Q: A tryptophan at the end of a helix stands out in the site this antibody Fv addresses, on a toxin from Rhizobium. Here are the sequences.

Target: MSVKSRSCKLLPKARQDLEAIWRYTFETWSLQQANTYYSELIGCFPELAAGTARGRKVSGIKPDYLALACGSHFIIYKGDAQTLTIIRILHRRMNIAAHL

Starting design: VH: EVQLQESGPGLVKPSQSLSLTCTVTGYSFTSDDIWNWLRQLPGNKLEWMGYIIYSGSTLYNPSLKRRISITRDTSKNQFFLQLNSVTTEDTATYYCARKVVINNKPKQYWGQGTSVTVSS VL: DIQMTQTTSSLSASLGDRVTISCRASQDIVNYLNWYQQKPDGTVKLLIYYSSKLLSGVPSRFSGSGSGTDYSLTISNLDQDDIATYFCQQLGGVSRTFGGGTKLEIK

A model of the two together, with the target as the first chain:
């Protein structure tokens, strides 16, 4: 049980990732699917910040980085007691280390 | 049947503006529609120019952003391309293309293309 | 700007053959890649999106693969209807750049 939720910060590259995912989904499928998937992805951020969802370590990258599967993507993040930092949002088929 | 047709002048002089119209028949604009302009330059070089969506929001290729404008008239099922300050390097076949969702599956429809020559 | 290279500009093959068309990006495009078919009459059709997913109505003899910077379109059991020029397009960057095309001819 998480006693308090951390503040959540998106790095500029993570914001770019999220925008690119939304735009590609909209361009490929529909506005409804793009909005739904965007909401699914950002809905994982409060869960990470509160500790109700937890990522796992990824070999070959910085030891303080974690990855959570969310939809078809991994949310790559780090955090301390006060702040959760979203580093990247990468498709699950990608080599995570190559894109950090 | 959904059909797209490009129309406009086939010859434009350098430094002038190129204006093209895409007319859509057999369908009305929806919120899922994305309306693209593309062109095929000499040597089979396809280039995405930009798009407009139902709300009027646009996205442009950065290489053209200073010269391009895409607009639409939803009451006439038309959307428009304006390319300013053209040079001979803008000689191409211009296509309009539309992304739509039918039965929860994406589809793309392209017009037949219209040839535009930029020459004095 | 992300450049897309299709090294082979022209391919000649026999009916029933299996052909592979390659496309390379100048940087990782994270599978944001489409494949298009342009028939000799100029008609353009999207075949594959997100590098490997077939659009509805596209024959299953078409397949796409790849990741990172290297992508491929494979056509199995080549049919007369497959005479066309094939283009890749990246959607990883805002310029949405196309490759130079690969023209497929049947012997």
């Amino acid at each position: 049980m998480s006693v308090k939720s951390r503040s959540c910060k998106l790095l500029p590259k993570a914001r770019q990732d999220l925008e690119a995912i939304w735009r590609y989904t909209f361009e490929t499928w529909s506005l409804q699917q793009a909005n739904t998937y965007y909401s699914e992805l950002i809905g994982c951020f409060p869960e990470l910040a509160a500790g109700t969802a937890r990522g796992r370590k990824v070999s070959g990258i910085k030891p303080d980085y974690l990855a959570l599967a969310c939809g078809s993507h991994f949310i790559i993040y780090k955090g301390d007691a006060q702040t959760l930092t979203i580093i990247r949002i990468l498709h699950r088929r990608m080599n995570i280390a190559a894109h950090l | 049947e959904v059909q797209l047709q490009e129309s406009g002048p086939g010859l434009v002089k350098p430094s002038q503006s190129l204006s093209l119209t895409c007319t859509v028949t057999g369908y009305s604009f929806t919120s899922d529609d994305i309306w693209n302009w593309l062109r095929q330059l000499p040597g089979n070089k396809l280039e995405w120019m930009g798009y407009i969506i139902y709300s009027g929001s646009t996205l442009y290729n950065p290489s053209l952003k200073r010269r391009i404008s895409i607009t639409r008239d939803t009451s006439k099922n038309q959307f428009f391309l304006q390319l300013n300050s053209v040079t001979t390097e803008d000689t191409a076949t211009y296509y309009c293309a539309r992304k739509v969702v039918i039965n929860n599956k994406p589809k793309q429809y392209w017009g037949q293309g219209t040839s535009v020559t930029v020459s004095s | 700007d992300i450049q897309m290279t299709q090294t082979t500009s022209s391919l000649s093959a026999s009916l029933g053959d299996r052909v592979t068309i390659s496309c390379r990006a100048s940087q990782d495009i994270v599978n944001y890649l489409n494949w298009y078919q342009q028939k000799p009459d100029g008609t353009v059709k999207l075949l594959i999106y997100y590098s490997s997913k077939l659009l509805s109505g596209v024959p299953s003899r078409f397949s796409g693969s790849g990741s990172g910077t290297d992508y491929s379109l494979t056509i199995s059991n080549l049919d007369q209807d497959d005479i066309a020029t094939y283009f890749c397009q990246q959607l990883g960057g805002v310029s949405r750049t196309f490759g130079g095309g690969t023209k497929l001819e049947i012997k």

How do I read the results?

A: Every structure here is a prediction, and effects on binding are judged from how the modelled interfaces score, not from measurement. Binder residues carry H: or L: for the heavy or light chain, numbered sequentially along each. Unprefixed residues, including that tryptophan, W29, are the target's. Each variant is compared with its parent, the best design so far.

Q: What comes of D to Y at position H:32 with Y to W at position L:49?

A: H:D32, in CDR-H1, touches S30 and hydrogen-bonds to the L31 backbone. Framework residue L:Y49 lies against T28 and W29, hydrogen-bonding to the latter. The variant ranks lower, with no reliable placement on the target. Added bulk or lost hydrogen bonds could be responsible, at either position.

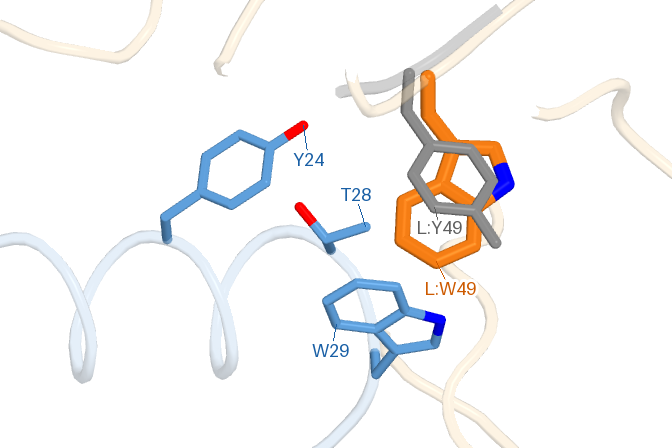
Y to W at position L:49 near Y24, T28 and W29, with the variant overlaid on the parent's pose, the old side chain gray, the new one orange and target residues blue. Dashes in these pictures mark polar contacts in a single prediction; the text counts only contacts that most of the models share.

Q: And I to L at position H:53 with L to R at position L:91?

A: H:I53, in CDR-H2, rests on F26, and L:L91, in CDR-L3, on Y24. This pair is predicted to bind worse, and its pose is uncertain. Replacing a hydrophobic contact with a charge at L:91 is the more drastic change, though the two are not separated here.

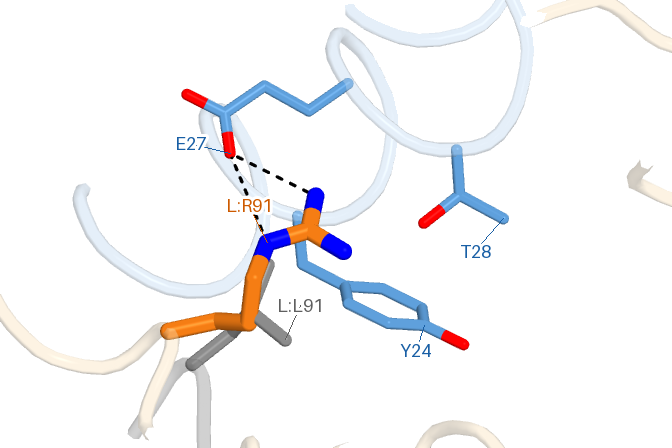
L to R at position L:91, with Y24, E27 and T28.

Q: How about S to Y at position L:52 and R to D at position L:96?

A: L:S52, in CDR-L2, only grazes R93. L:R96, in CDR-L3, forms a salt bridge with E27 but also sits near the positive R23. The variant scores below the parent and has no dependable pose. Aspartate might suit R23, but would probably repel E27; the tyrosine may also contribute.

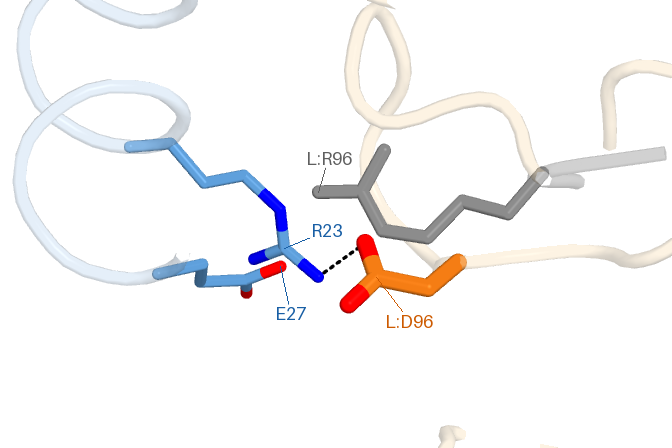
R to D at position L:96, with R23 and E27.

Q: What about P to V at position H:106 with R to S at position L:96?

A: H:P106, in CDR-H3, contacts T28 and W29, while L:R96 pairs with E27. The result is expected to be a weaker binder, and the complex is unresolved. Serine cannot keep the salt bridge, and losing proline may also loosen the loop.

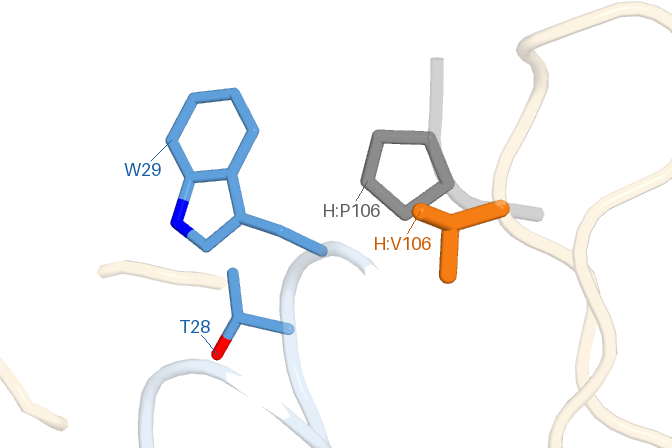
P to V at position H:106, beside T28 and W29.

Q: And R to Q at position L:96 alone?

A: This replaces the charged partner of E27 with a neutral, polar one. It ranks lower, without a trustworthy pose. Since nothing else changes, the salt bridge appears to be worth more than any relief from repulsion by R23.

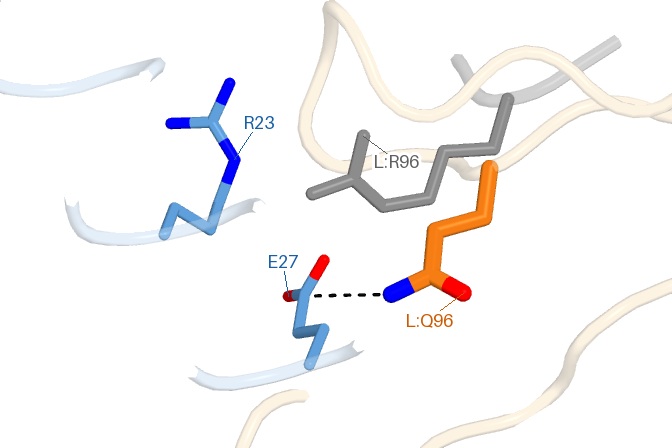
R to Q at position L:96, with R23 and E27.

Q: What does Y to L at position L:32 do?

A: L:Y32, in CDR-L1, lies against Y24. With leucine, binding is predicted to be worse and the placement is unclear. Hydrophobicity alone seems insufficient; Y24 may prefer a flat group to a branched one.

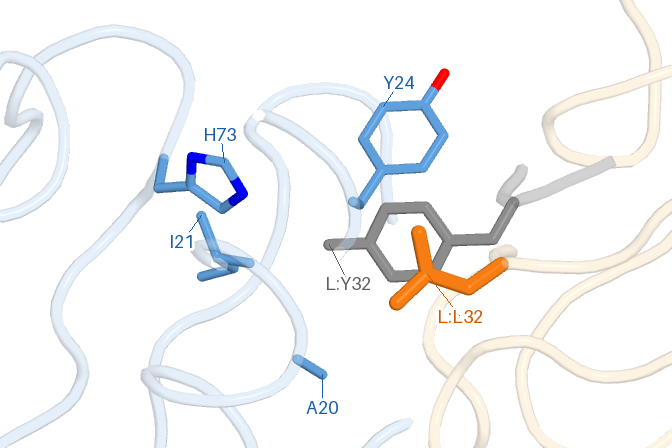
Y to L at position L:32, among A20, I21, Y24 and H73.

Q: And V to S at position L:94?

A: L:V94, in CDR-L3, has no consistent contact with the target. The variant scores about level with the parent. Serine makes no lasting contact either, which probably explains the indifference, and the mutation is not kept.

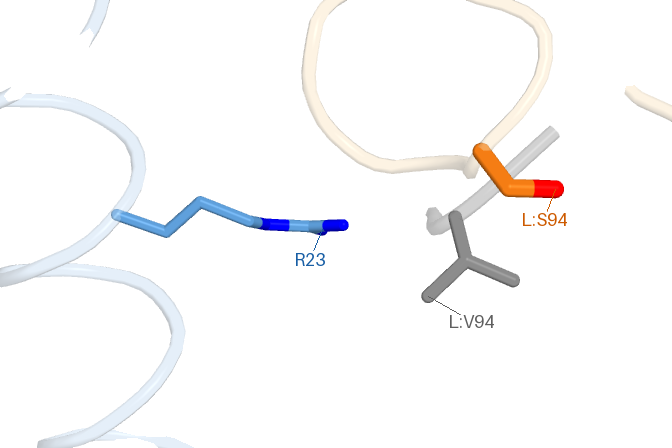
V to S at position L:94, with R23.

Q: How does K to F at position H:99 fare?

A: H:K99, in CDR-H3, hydrogen-bonds to the backbone of F26 and W29 and touches E27. A weaker binder is expected, with no settled pose. Lysine's positive tip suits the exposed carbonyls at a helix end, whereas phenylalanine has no donor to offer them.

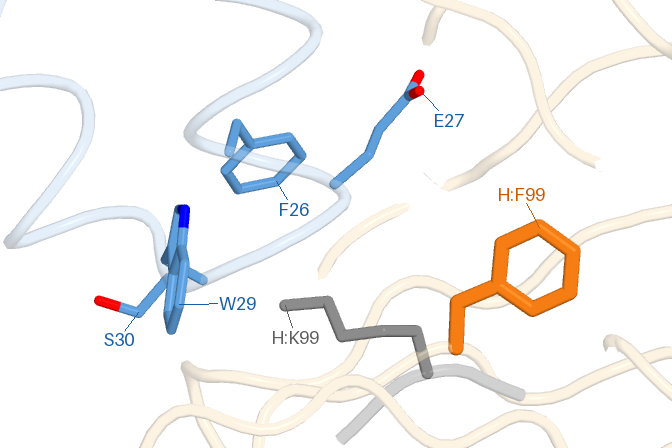
K to F at position H:99, with F26, E27, W29 and S30.

Q: What about N to L at position L:34?

A: L:N34, in CDR-L1, hydrogen-bonds to Y24. The variant scores below the parent and cannot be placed reliably. Leucine is similar in size but nonpolar, so it may leave the tyrosine hydroxyl without a partner.

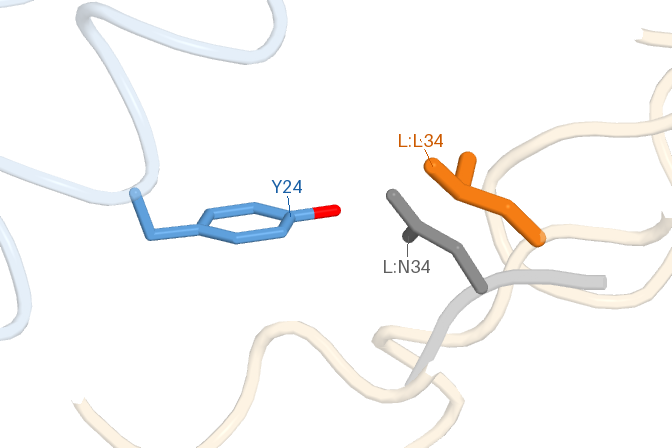
N to L at position L:34, beside Y24.

Q: And I to L at position H:53 with Y to R at position L:32?

A: The old residues contact F26 and Y24, respectively. This variant ranks higher and becomes the parent. H:L53 reaches W22 as well as F26, and L:R32 lies against Y24, perhaps stacking its flat, charged end on the ring.

The pose also shifts. H:S57 and the H:T58 backbone gain hydrogen bonds to R23, and L:V30 meets H91, while H:D32 and H:K99 lose their bonds to the target backbone. Neither mutation is isolated, so the credit belongs to the pair.

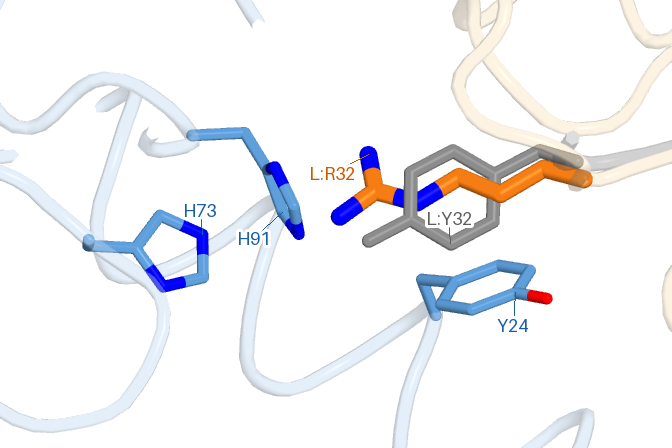
Y to R at position L:32 near Y24, H73 and H91, with the earlier binder overlaid on the variant's pose.

Q: What follows from N to V at position H:104 with R to T at position L:32?

A: H:N104, in CDR-H3, just brushes Q33, and L:R32 rests on Y24. The variant is predicted to bind far worse, and its pose is undetermined. Threonine is probably too short to cover Y24, although an effect of valine on the loop cannot be excluded.

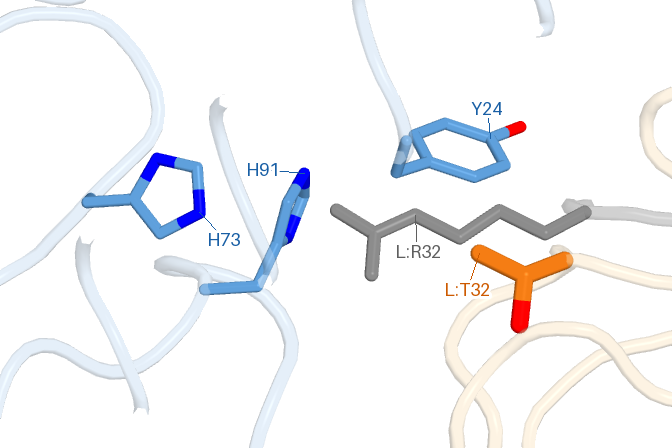
R to T at position L:32, with Y24, H73 and H91.

Q: And R to K at position L:32 alone?

A: This keeps a positive charge at the Y24 contact. The variant scores far below the parent, with no credible placement. Charge alone is apparently not enough. Tyrosine and arginine both offer a flat face, which leucine, threonine and lysine lack.

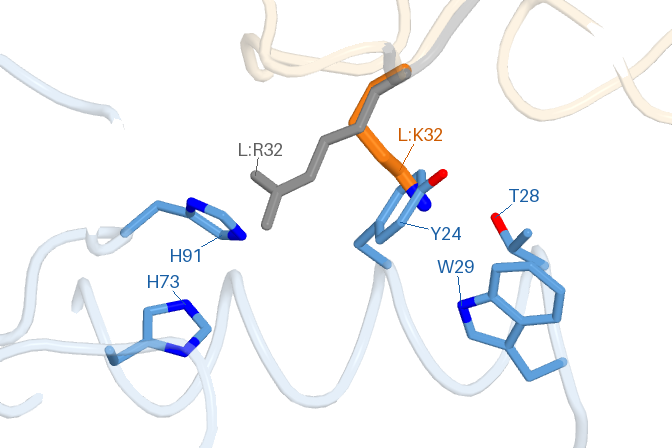
R to K at position L:32 near Y24, T28, W29, H73 and H91, with the variant overlaid on the parent's pose.

Q: How about I to R at position H:34 with L to P at position H:53?

A: H:I34, in CDR-H1, touches F26 and E27, and H:L53 covers W22 and F26. Together the mutations rank much lower and leave the complex uncertain. Both disturb the hydrophobic cover over F26, and proline may distort CDR-H2, so either could be the cause.

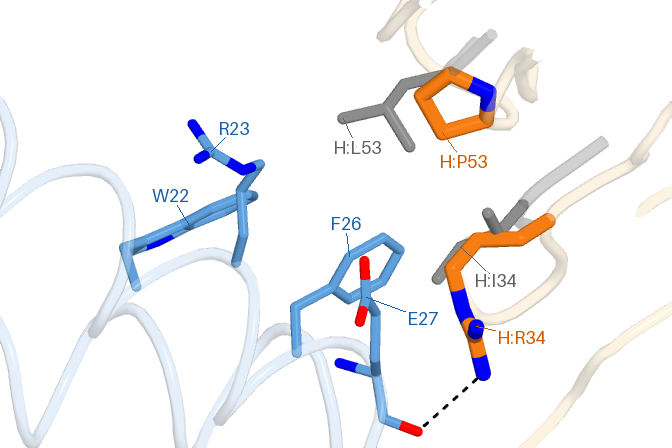
I to R at position H:34 and L to P at position H:53, with W22, R23, F26 and E27.

Q: What does R to H at position L:96 give?

A: L:R96 still forms its salt bridge with E27 in this parent. The variant is expected to be a much weaker binder and lacks a reliable pose. Histidine is shorter and mostly neutral, so like aspartate, serine and glutamine, it probably cannot sustain that pairing.

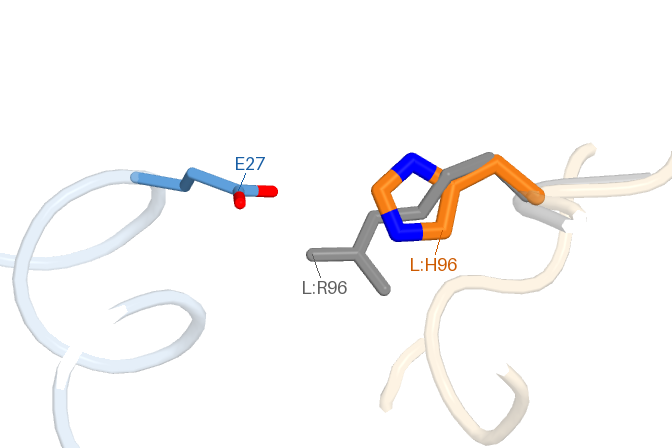
R to H at position L:96 near E27, with the variant overlaid on the parent's pose.

Q: And Y to K at position H:51 with V to L at position L:30?

A: H:Y51, in CDR-H2, hydrogen-bonds to R23 and E27 and leans on the latter. L:V30, in CDR-L1, nestles against H91, R93 and M94. Predicted binding is far worse, with no clear pose. Lysine may repel R23, or leucine may crowd its neighbours; this variant cannot distinguish the two.

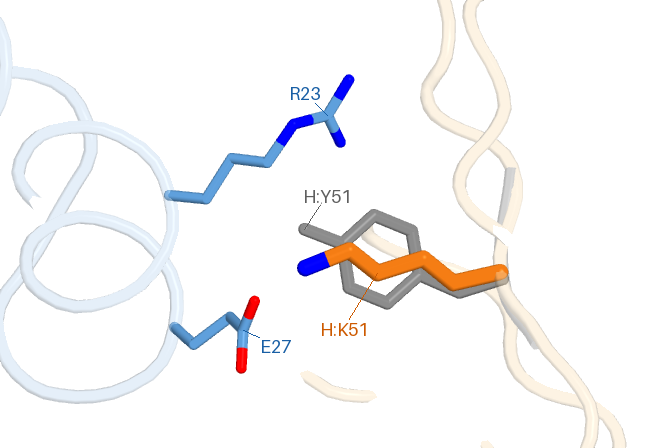
Y to K at position H:51 near R23 and E27, with the variant overlaid on the parent's pose.

Q: What happens with Y to A at position L:50?

A: L:Y50, in CDR-L2, contacts W29 in the current pose. The variant scores above the parent and replaces it. Alanine still touches W29, so the contacts do not explain the gain. Removing the ring may relieve crowding.

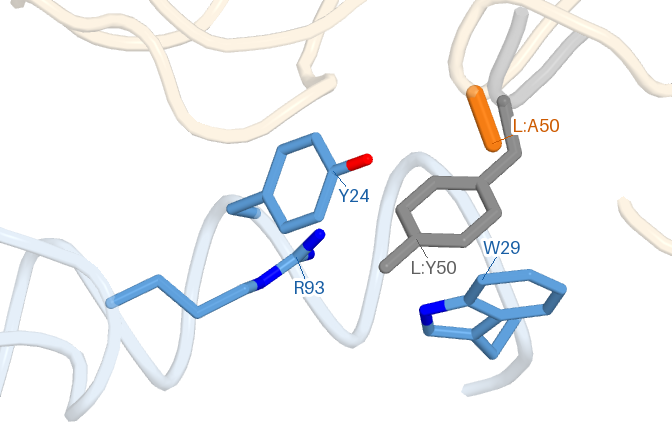
Y to A at position L:50, with Y24, W29 and R93.

Q: And V to Q at position L:30?

A: In this parent, L:V30 sits against H91 and M94. The variant ranks far lower, and its position on the target is doubtful. This patch may prefer a compact hydrophobic side chain, which would also fit the earlier leucine variant.

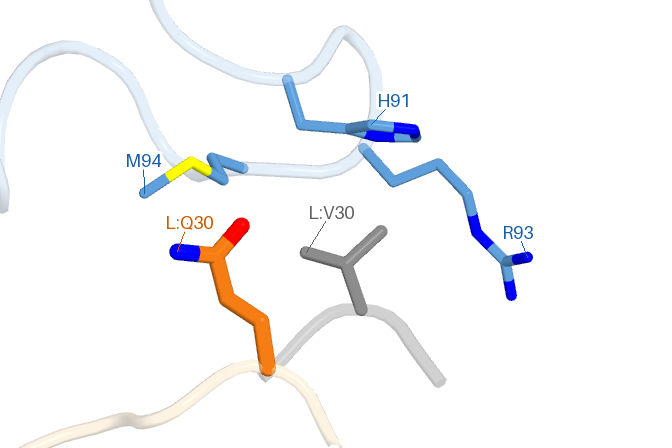
V to Q at position L:30, with H91, R93 and M94.

Q: What about P to I at position H:106 with Y to K at position L:49?

A: H:P106 has no stable target contact in this parent, while L:Y49 lies against T28 and W29. The variant is predicted to bind better and is carried forward. H:I106 and L:K49 both contact T28 and W29, and the lysine hydrogen-bonds to the T28 backbone. H:D32 and H:K99 regain their bonds to the backbone of L31 and F26, respectively, while H:V101 loses touch with W29.

Isoleucine plausibly adds hydrophobic cover while lysine caps the helix end, but their shares are unknown. The earlier valine and tryptophan at these positions came with other mutations and another parent, so they offer no clean comparison.

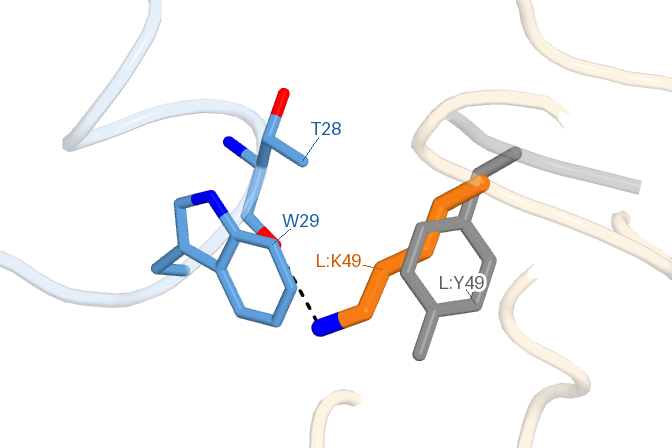
Y to K at position L:49, beside T28 and W29.

Q: Which design is best overall?

A: That last variant, which carries H:L53, H:I106, L:R32, L:K49 and L:A50. It ranks far higher than the starting design, and its interface is predicted with confidence.

Final design: VH: EVQLQESGPGLVKPSQSLSLTCTVTGYSFTSDDIWNWLRQLPGNKLEWMGYILYSGSTLYNPSLKRRISITRDTSKNQFFLQLNSVTTEDTATYYCARKVVINNKIKQYWGQGTSVTVSS VL: DIQMTQTTSSLSASLGDRVTISCRASQDIVNRLNWYQQKPDGTVKLLIKASSKLLSGVPSRFSGSGSGTDYSLTISNLDQDDIATYFCQQLGGVSRTFGGGTKLEIK

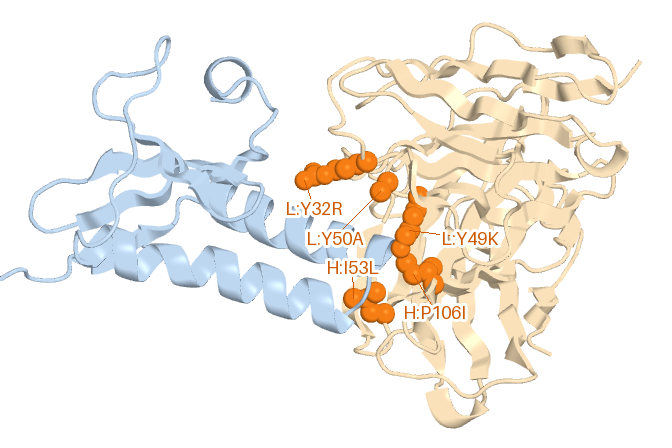
The whole final complex, with the target pale blue, the binder pale orange and side chains that differ from the start as orange spheres.

Q: What does this target want from a binder?

A: The predictions favor a close fit along the stretch from W22 to L31. The clearest preferences are arginine at L:96 to pair with E27, a flat group at L:32 against Y24, with arginine in the best design, and lysine at H:99 for the helix-end backbone. They also favor compact valine at L:30 beside H91 and M94, and small alanine over tyrosine at L:50.

With less direct evidence, they favor aliphatic side chains at H:34 and H:53 around F26, at L:91 against Y24, and at H:106 against T28 and W29. Hydrogen-bonding groups complete the modelled interface: H:Y51 and H:S57 at R23, L:K49 at T28, H:D32 at L31 and L:N31 at R93.

The changes to avoid, by these predictions, are removing the positive charge facing E27, treating lysine as a substitute for arginine at L:32, lengthening L:30, and putting nonpolar side chains in place of the hydrogen-bonding residues at H:99 or, in the starting pose, L:34.